The starting design was a 114-residue nanobody modelled against small ribosomal subunit protein uS19. Structures and outcomes alike were computed rather than measured, with each effect on binding inferred from how the predicted complex was rated.

Target sequence: MSRSVSKGPFVDLHLVNKVLSARQNNDKKPIKTWSRRSTILPDFIGLTISVHNGRQHVPVFVTENMVGHKLGEFSHTRTFKGHAGDKKAAGSKR

Starting nanobody: QVQLVESGGGLVQAGGSLRLSCAASGSISNAVGVGWYRQAPGKQRELVAAIYLLGTTEYADSVKGRFTLSRDNAKNTVYLQMNSLKPEDTAVYYCNVLRERSYWGQGTQVTVSS

Folding the sequences together gives this model.
């Protein structure tokens, strides 16, 4: 794992159960989760996990280079940040 | 909650072999991951080998082909067979069991002399 290992990896068991179910049923639909703190495990590679960013679920397709990172690192506010940043620079927001 | 006791470490010459064992006080059959990490002096603890709930294995590049992870769920024990040992493998080796969080053993010293 590329993060601090003094505490070790963490994973929400509800997320693990969803992953197991999806794998067992060969279900390719995105898995919704609020677990931003969960460590990405090799078992997740190839899945799409939609991770909540405080406003919406952002789909994250899991690749090998993501293993060891937390899901929340890939579920940023790009959509909201883009709108907010652009409108802030323009001085208007609807 | 889960207590882990490592054994099998020691002093060995380069090219030699050791087998580490990690006995768990509780069932590891439903663990999300089991494996071994190591920490050399002055360095961060790093993953050596792990096996995850779906059977996927992960090995550090530096140990691939030399180390083999196995588990015996009936005995709640995890093994690390270490072959072709090198001085750079010198470290404290820690057993890890991942359930709701990571559980760690106290570590077993492996020293590989040149």
């Amino acid at each position: 794992m590329s993060r601090s290992v003094s505490k070790g990896p963490f994973v929400d068991l509800h997320l693990v159960n969803k992953v197991l179910s999806a794998r067992q049923n060969n279900d390719k639909k995105p898995i919704k989760t609020w677990s931003r703190r969960s460590t990405i495990l090799p078992d997740f590679i190839g899945l799409t996990i939609s991770v909540h960013n405080g406003r919406q679920h952002v789909p994250v397709f899991v690749t090998e280079n993501m293993v060891g990172h937390k899901l929340g690192e890939f579920s940023h506010t790009r959509t909201f940040k883009g709108h907010a940043g652009d409108k802030k620079a323009a001085g208007s927001k609807r | 909650q889960v207590q882990l006791v490592e054994s099998g470490g020691g002093l060995v010459q380069a090219g030699g072999s050791l087998r580490l064992s990690c006995a768990a006080s509780g069932s590891i059959s439903n663990a999300v991951g089991v494996g071994w990490y190591r920490q050399a002096p002055g360095k961060q603890r790093e993953l050596v080998a792990a096996i995850y709930l779906l059977g996927t294995t992960e090995y550090a590049d530096s140990v691939k082909g030399r180390f083999t992870l196995s588990r015996d769920n009936a005995k709640n024990t995890v093994y690390l067979q270490m072959n072709s040992l090198k001085p750079e493998d010198t470290a404290v080796y820690y057993c890890n069991v991942l359930r709701e969080r990571s559980y760690w053993g106290q570590g077993t010293q492996v020293t590989v002399s040149s």

Residues are numbered sequentially along each chain, not by an antibody scheme. The nanobody's CDR2 lay against two helical stretches of the target. Y52 met target L41 and P42, L53 met L20, L54 met L20, R23 and D43, and T56 and E58 rested on P42. Target D43 formed hydrogen bonds with T56 and with the backbone at 53 and 54. In CDR1, V32 touched target V11 and V16. CDR3 followed the target's N-terminal loop, with L98 against P9, V11 and nearby L41, E100 against L13, and S102 hydrogen-bonded to P9. Framework W104 sat on target G8.

Round 1 combined L54Y and S102Y, and the variant was much less likely to bind, by the model. No reliable pose emerged. The rings may have crowded the sites where leucine had met target L20 and R23 and serine had bonded to P9, but their effects could not be separated.

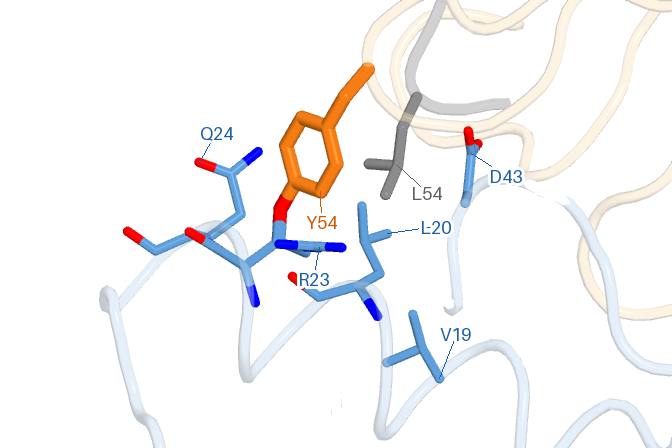
L54Y beside target L20, R23 and D43, with the old side chain gray, the new one orange and target residues blue. In every panel, a dashed line is a polar contact in that particular model; some don't hold up in repeat predictions, and the text doesn't count them.

In round 2, L54P with R101G was predicted to weaken binding greatly, and the complex could not be placed with confidence. Proline lacks a backbone NH and may have disturbed the bond to target D43. R101 had only grazed target P9, although glycine could also have loosened CDR3.

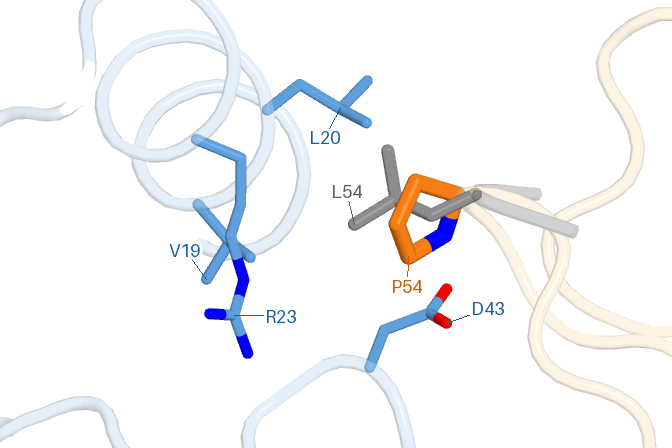
L54P, laid onto the earlier design's pose, near target L20, R23 and D43.

S102D, in round 3, was expected to reduce affinity sharply and gave no dependable pose. Serine had lain on target G8 and bonded to the backbone of P9. Aspartate cannot donate a hydrogen bond as a hydroxyl does, and its charge probably suited this close approach poorly.

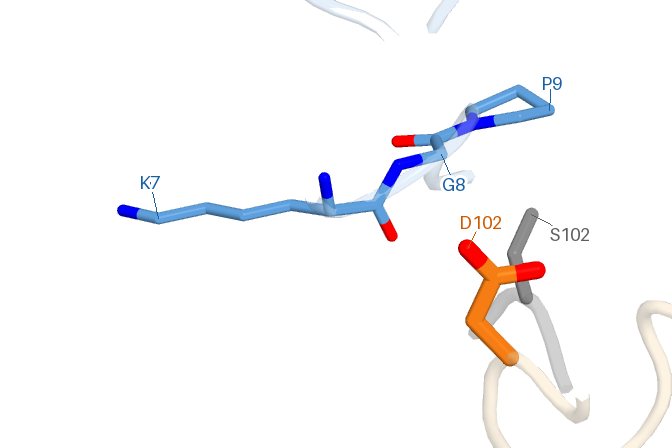
S102D, laid onto the earlier design's pose, near target K7, G8 and P9.

Round 4 introduced R99K, which left predicted binding about the same. Both basic side chains only brushed target V11 and L13, suggesting a peripheral position. The backbone-to-backbone bond between binder S102 and target P9 disappeared without evident cost. The starting design remained the current lead.

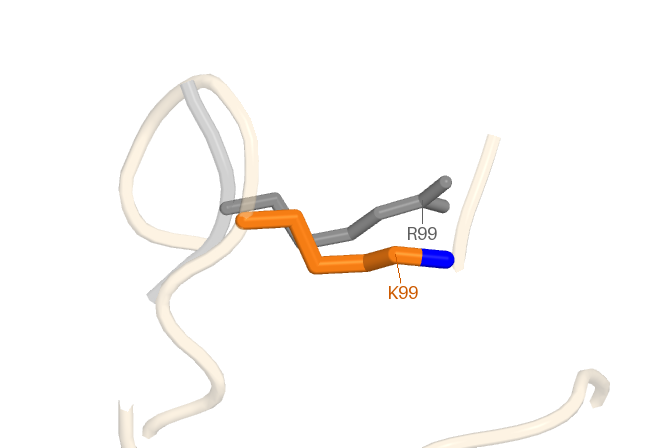
R99K, with no target residue close enough to be drawn.

With L53Y, round 5 produced what was expected to be a far weaker binder. Leucine had rested on target L20 while its backbone bonded to D43, whereas the tyrosine variant found no trustworthy pose. A polar hydroxyl may have been hard to accommodate on this hydrophobic surface.

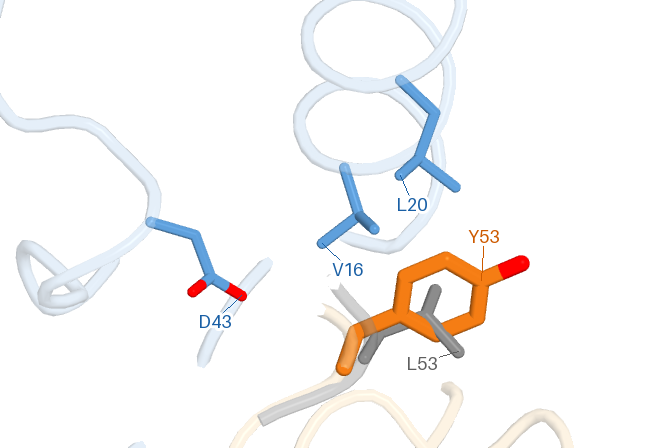
L53Y near target V16, L20 and D43.

Round 6 paired L54H with T56S and was predicted to diminish binding severely, leaving the pose uncertain. Histidine put a polar ring where leucine had met target L20. Serine kept a hydroxyl for target D43 but lacked the methyl group that may have rested on P42. Either replacement could have been responsible.

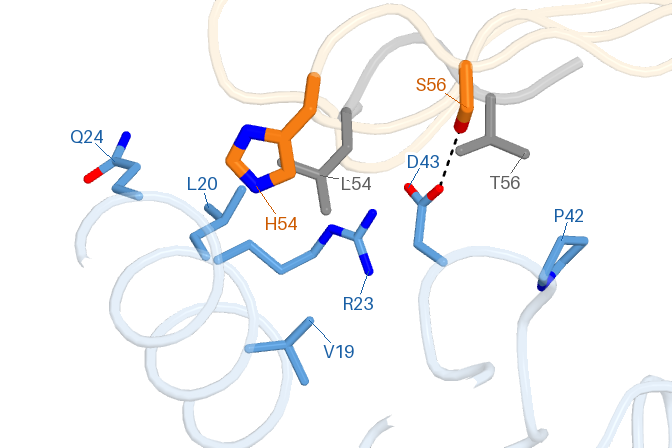
L54H and T56S near target L20, R23, P42 and D43.

Y52Q, in round 7, made the nanobody far less likely to bind, by the model. Tyrosine had covered target L41 and P42, and with glutamine no convincing complex formed. A flexible amide was presumably a poor substitute for a flat ring against these nonpolar residues.

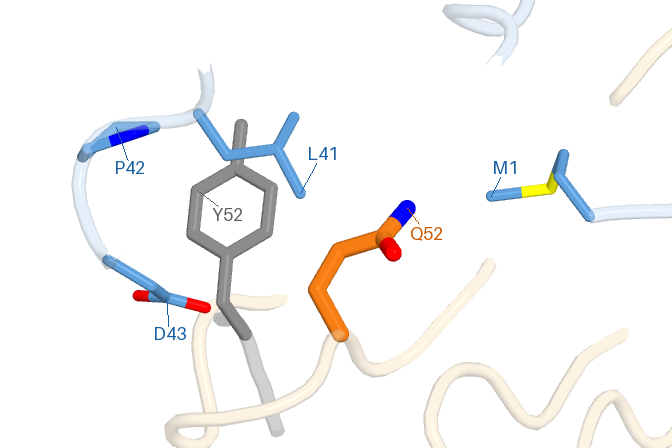
Y52Q near target L41, P42 and D43.

In round 8, L54W together with S102A was expected to reduce affinity greatly, with no reliable pose. Tryptophan added considerable bulk beside target L20 and R23, while alanine removed the hydroxyl next to the backbone of target P9. The pairing left the cause unresolved.

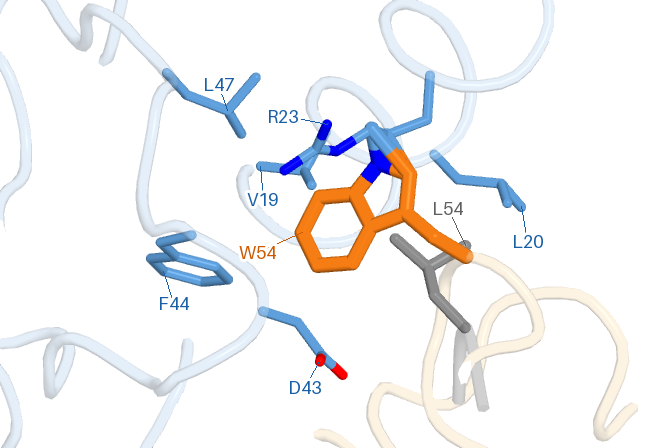
L54W near target L20, R23, D43 and F44.

Round 9 tested Y52S, which was predicted to weaken binding drastically and yielded no credible pose. Serine kept a hydroxyl but was probably too short to cover target L41 and P42. Together with the glutamine result, this suggested that the ring mattered.

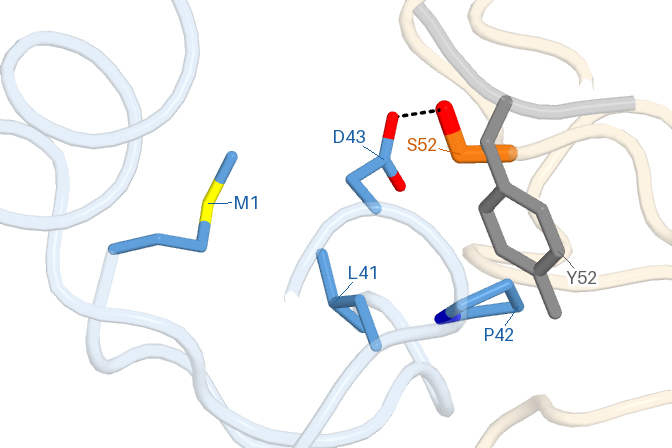
Y52S near target L41, P42 and D43.

The L53P variant of round 10 was expected to be a weaker binder, and its placement was uncertain. Proline offered less reach toward target L20 and constrained a backbone that had bonded to D43, either of which could have unsettled CDR2.

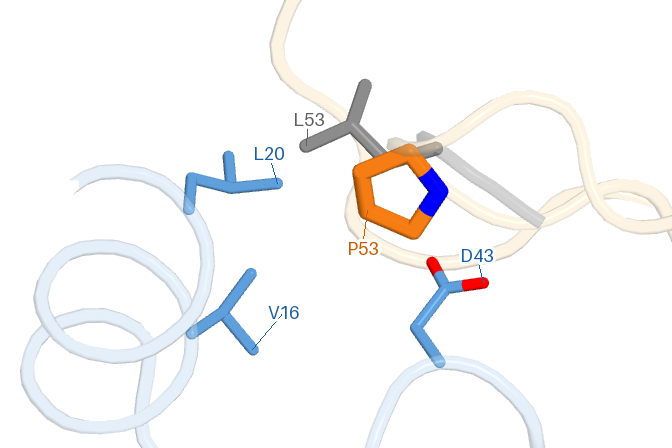
L53P near target V16, L20 and D43.

In round 11, V32M was predicted to diminish binding. Valine had fitted against target V11 and V16, but the methionine variant had no well-defined pose. The longer side chain may have overfilled a space suited to a compact one.

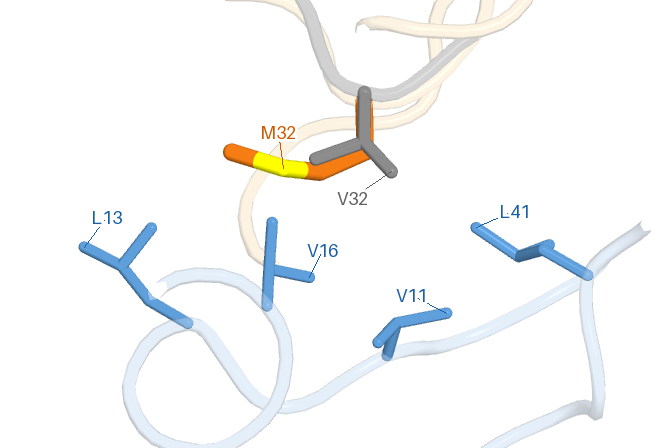
V32M near target V11, L13 and V16.

L53I, in round 12, was predicted to strengthen binding. Like leucine, isoleucine touched target L20 and kept the backbone bond to D43. Elsewhere, binder L98 lost contact with target L41, and S102 lost its backbone-to-backbone bond with target P9. These contacts did not explain the gain, though the branched side chain may have steadied CDR2. This variant became the current lead.

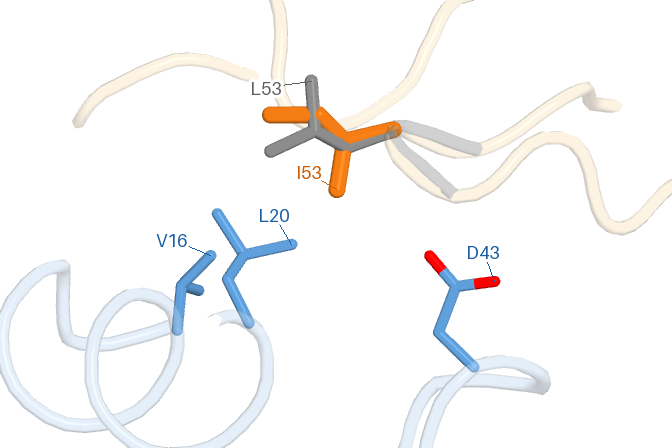
L53I near target V16, L20 and D43.

Round 13 added E58Q and L98M, making the design less likely to bind, by the model. Glutamine rested on target P42 as glutamate had, and methionine kept target P9 and V11 while also reaching L41. The contacts offered no clear reason for the decline, and neither replacement was retained.

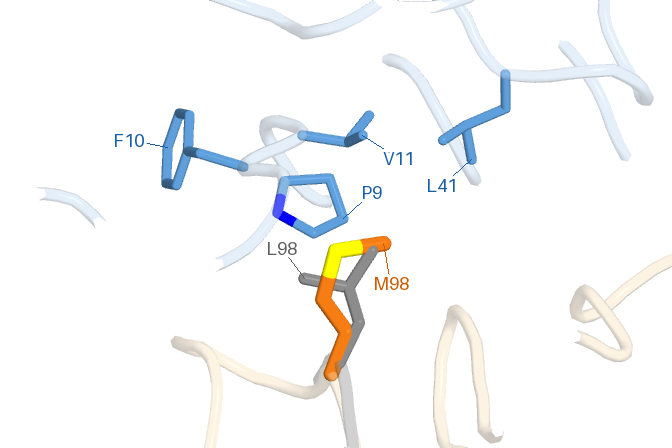
L98M near target P9, F10, V11 and L41.

V32A, in round 14, was expected to reduce affinity. Alanine still touched target V16 but no longer reached V11, although binder L98 regained target L41. With methionine also disfavored, valine seemed to be about the size this hydrophobic site could use.

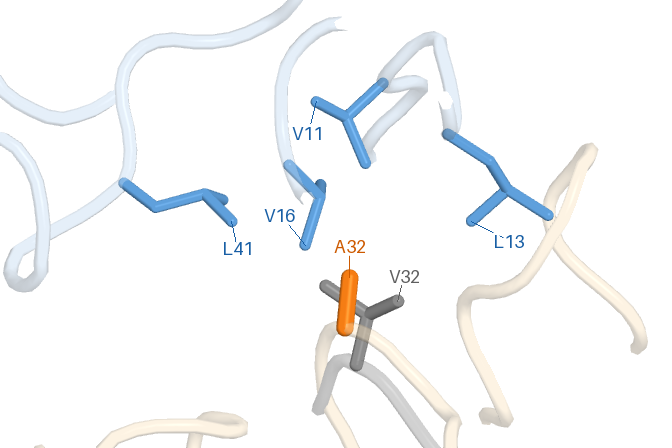
V32A near target V11, L13, V16 and L41.

In round 15, R101Y was predicted to boost binding. Arginine had made no lasting contact, whereas tyrosine lay against target F10. Binder E100 also gained contact with F10 and a backbone-to-backbone bond with target V11, and L98 recovered target L41. The pairing of aromatic rings may have drawn CDR3 closer to the target loop. The current lead now carried L53I and R101Y.

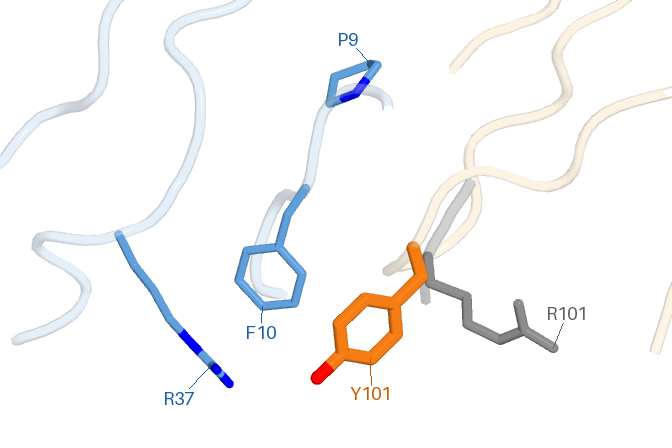
R101Y near target P9, F10 and R37.

Round 16 combined I53F and E58K and was expected to enhance affinity. Isoleucine had rested only on target L20, but phenylalanine spread across V16, V19, L20, L41, D43 and F44 while keeping the backbone bond to D43. Lysine touched target P42 as glutamate had, and framework Y37 exchanged target V5 for P9.

Filling a hydrophobic pocket was a plausible explanation, but removing a negative charge near target D43 could also have helped, and neither replacement was tested alone. The contrast with L53Y, made in an earlier background, suggested that the pocket accepted a ring but not its hydroxyl. Both replacements entered the current lead.

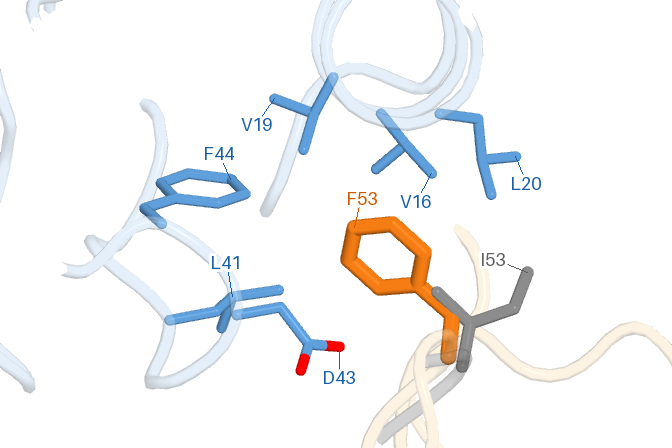
I53F among target V16, V19, L20, L41, D43 and F44.

E100G, in round 17, made little difference to predicted binding. Glutamate had touched target F10, D12 and L13 and bonded to the backbone of L13, but its charge lay close to the like charge of D12. Glycine kept only the backbone-to-backbone bond with target V11. Lost contacts and relieved repulsion may have cancelled, and the current lead was kept.

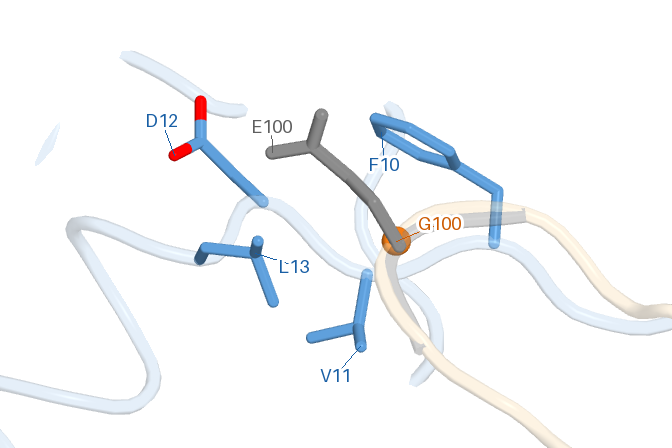
E100G near target F10, V11, D12 and L13.

Round 18 tested L54Y by itself, and it was predicted to weaken binding. Tyrosine preserved leucine's contacts with target R23 and D43, reached L20 and bonded to the backbone of R23. Binder T56 gained a backbone bond to target D43, while Y37 lost target P9. The contacts did not readily explain the decline, but they showed that a larger footprint need not give a better prediction.

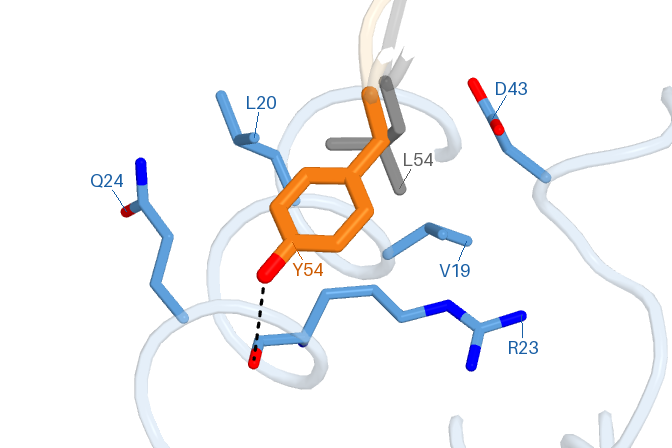
L54Y near target L20, R23, Q24 and D43.

Y52F, in round 19, left expected affinity essentially unchanged and was not adopted. Phenylalanine covered target L41 and P42 just as tyrosine had. Given the losses with glutamine and serine, the ring appeared important and the hydroxyl dispensable.

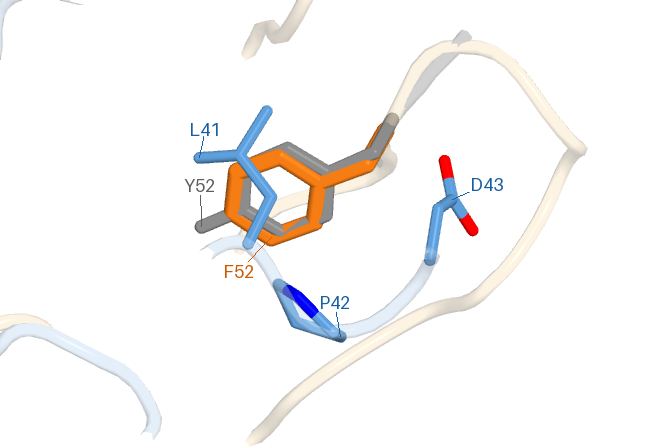
Y52F near target L41, P42 and D43.

The best design overall was that of round 16, which differed from the start by L53F, E58K and R101Y. Its interface was modelled with confidence, and it was expected to be a far stronger binder than the starting nanobody.

Final sequence: QVQLVESGGGLVQAGGSLRLSCAASGSISNAVGVGWYRQAPGKQRELVAAIYFLGTTKYADSVKGRFTLSRDNAKNTVYLQMNSLKPEDTAVYYCNVLREYSYWGQGTQVTVSS

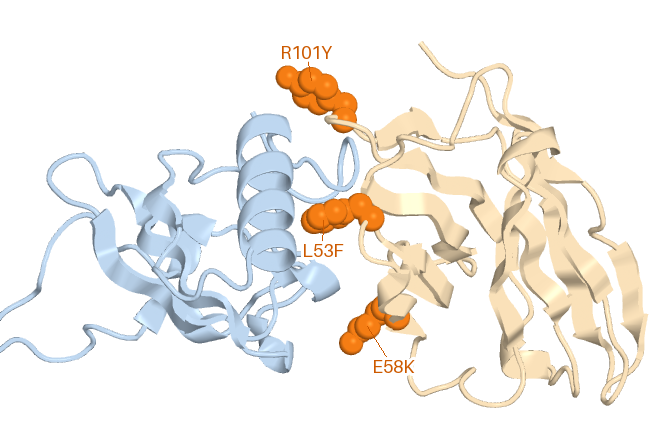
The final complex, with the target pale blue, the binder pale orange and the side chains that differ from the start as orange spheres.

Overall, the predictions favored hydrophobic packing framed by hydrogen bonds to target D43 and the N-terminal loop. In CDR2, they favored an aromatic ring at 52 over target L41 and P42, and a nonpolar side chain at 53 for the pocket lined by target V16, V19, L20 and F44. Phenylalanine did best there, alongside lysine at 58. Leucine at 54 and threonine at 56 maintained the bonds to target D43, and valine at 32 matched the space at target V11 and V16. In CDR3, the preferred arrangement placed leucine at 98 against target P9 and V11, tyrosine at 101 against F10, and serine at 102 beside the backbone of P9. Positions 99 and 100 tolerated the replacements tried.

The predictions disfavored losing the ring at 52, tyrosine or proline at 53, alanine or methionine at 32, and aspartate at 102. Every variant that replaced binder L54 also fared worse, although only tyrosine was tested there alone.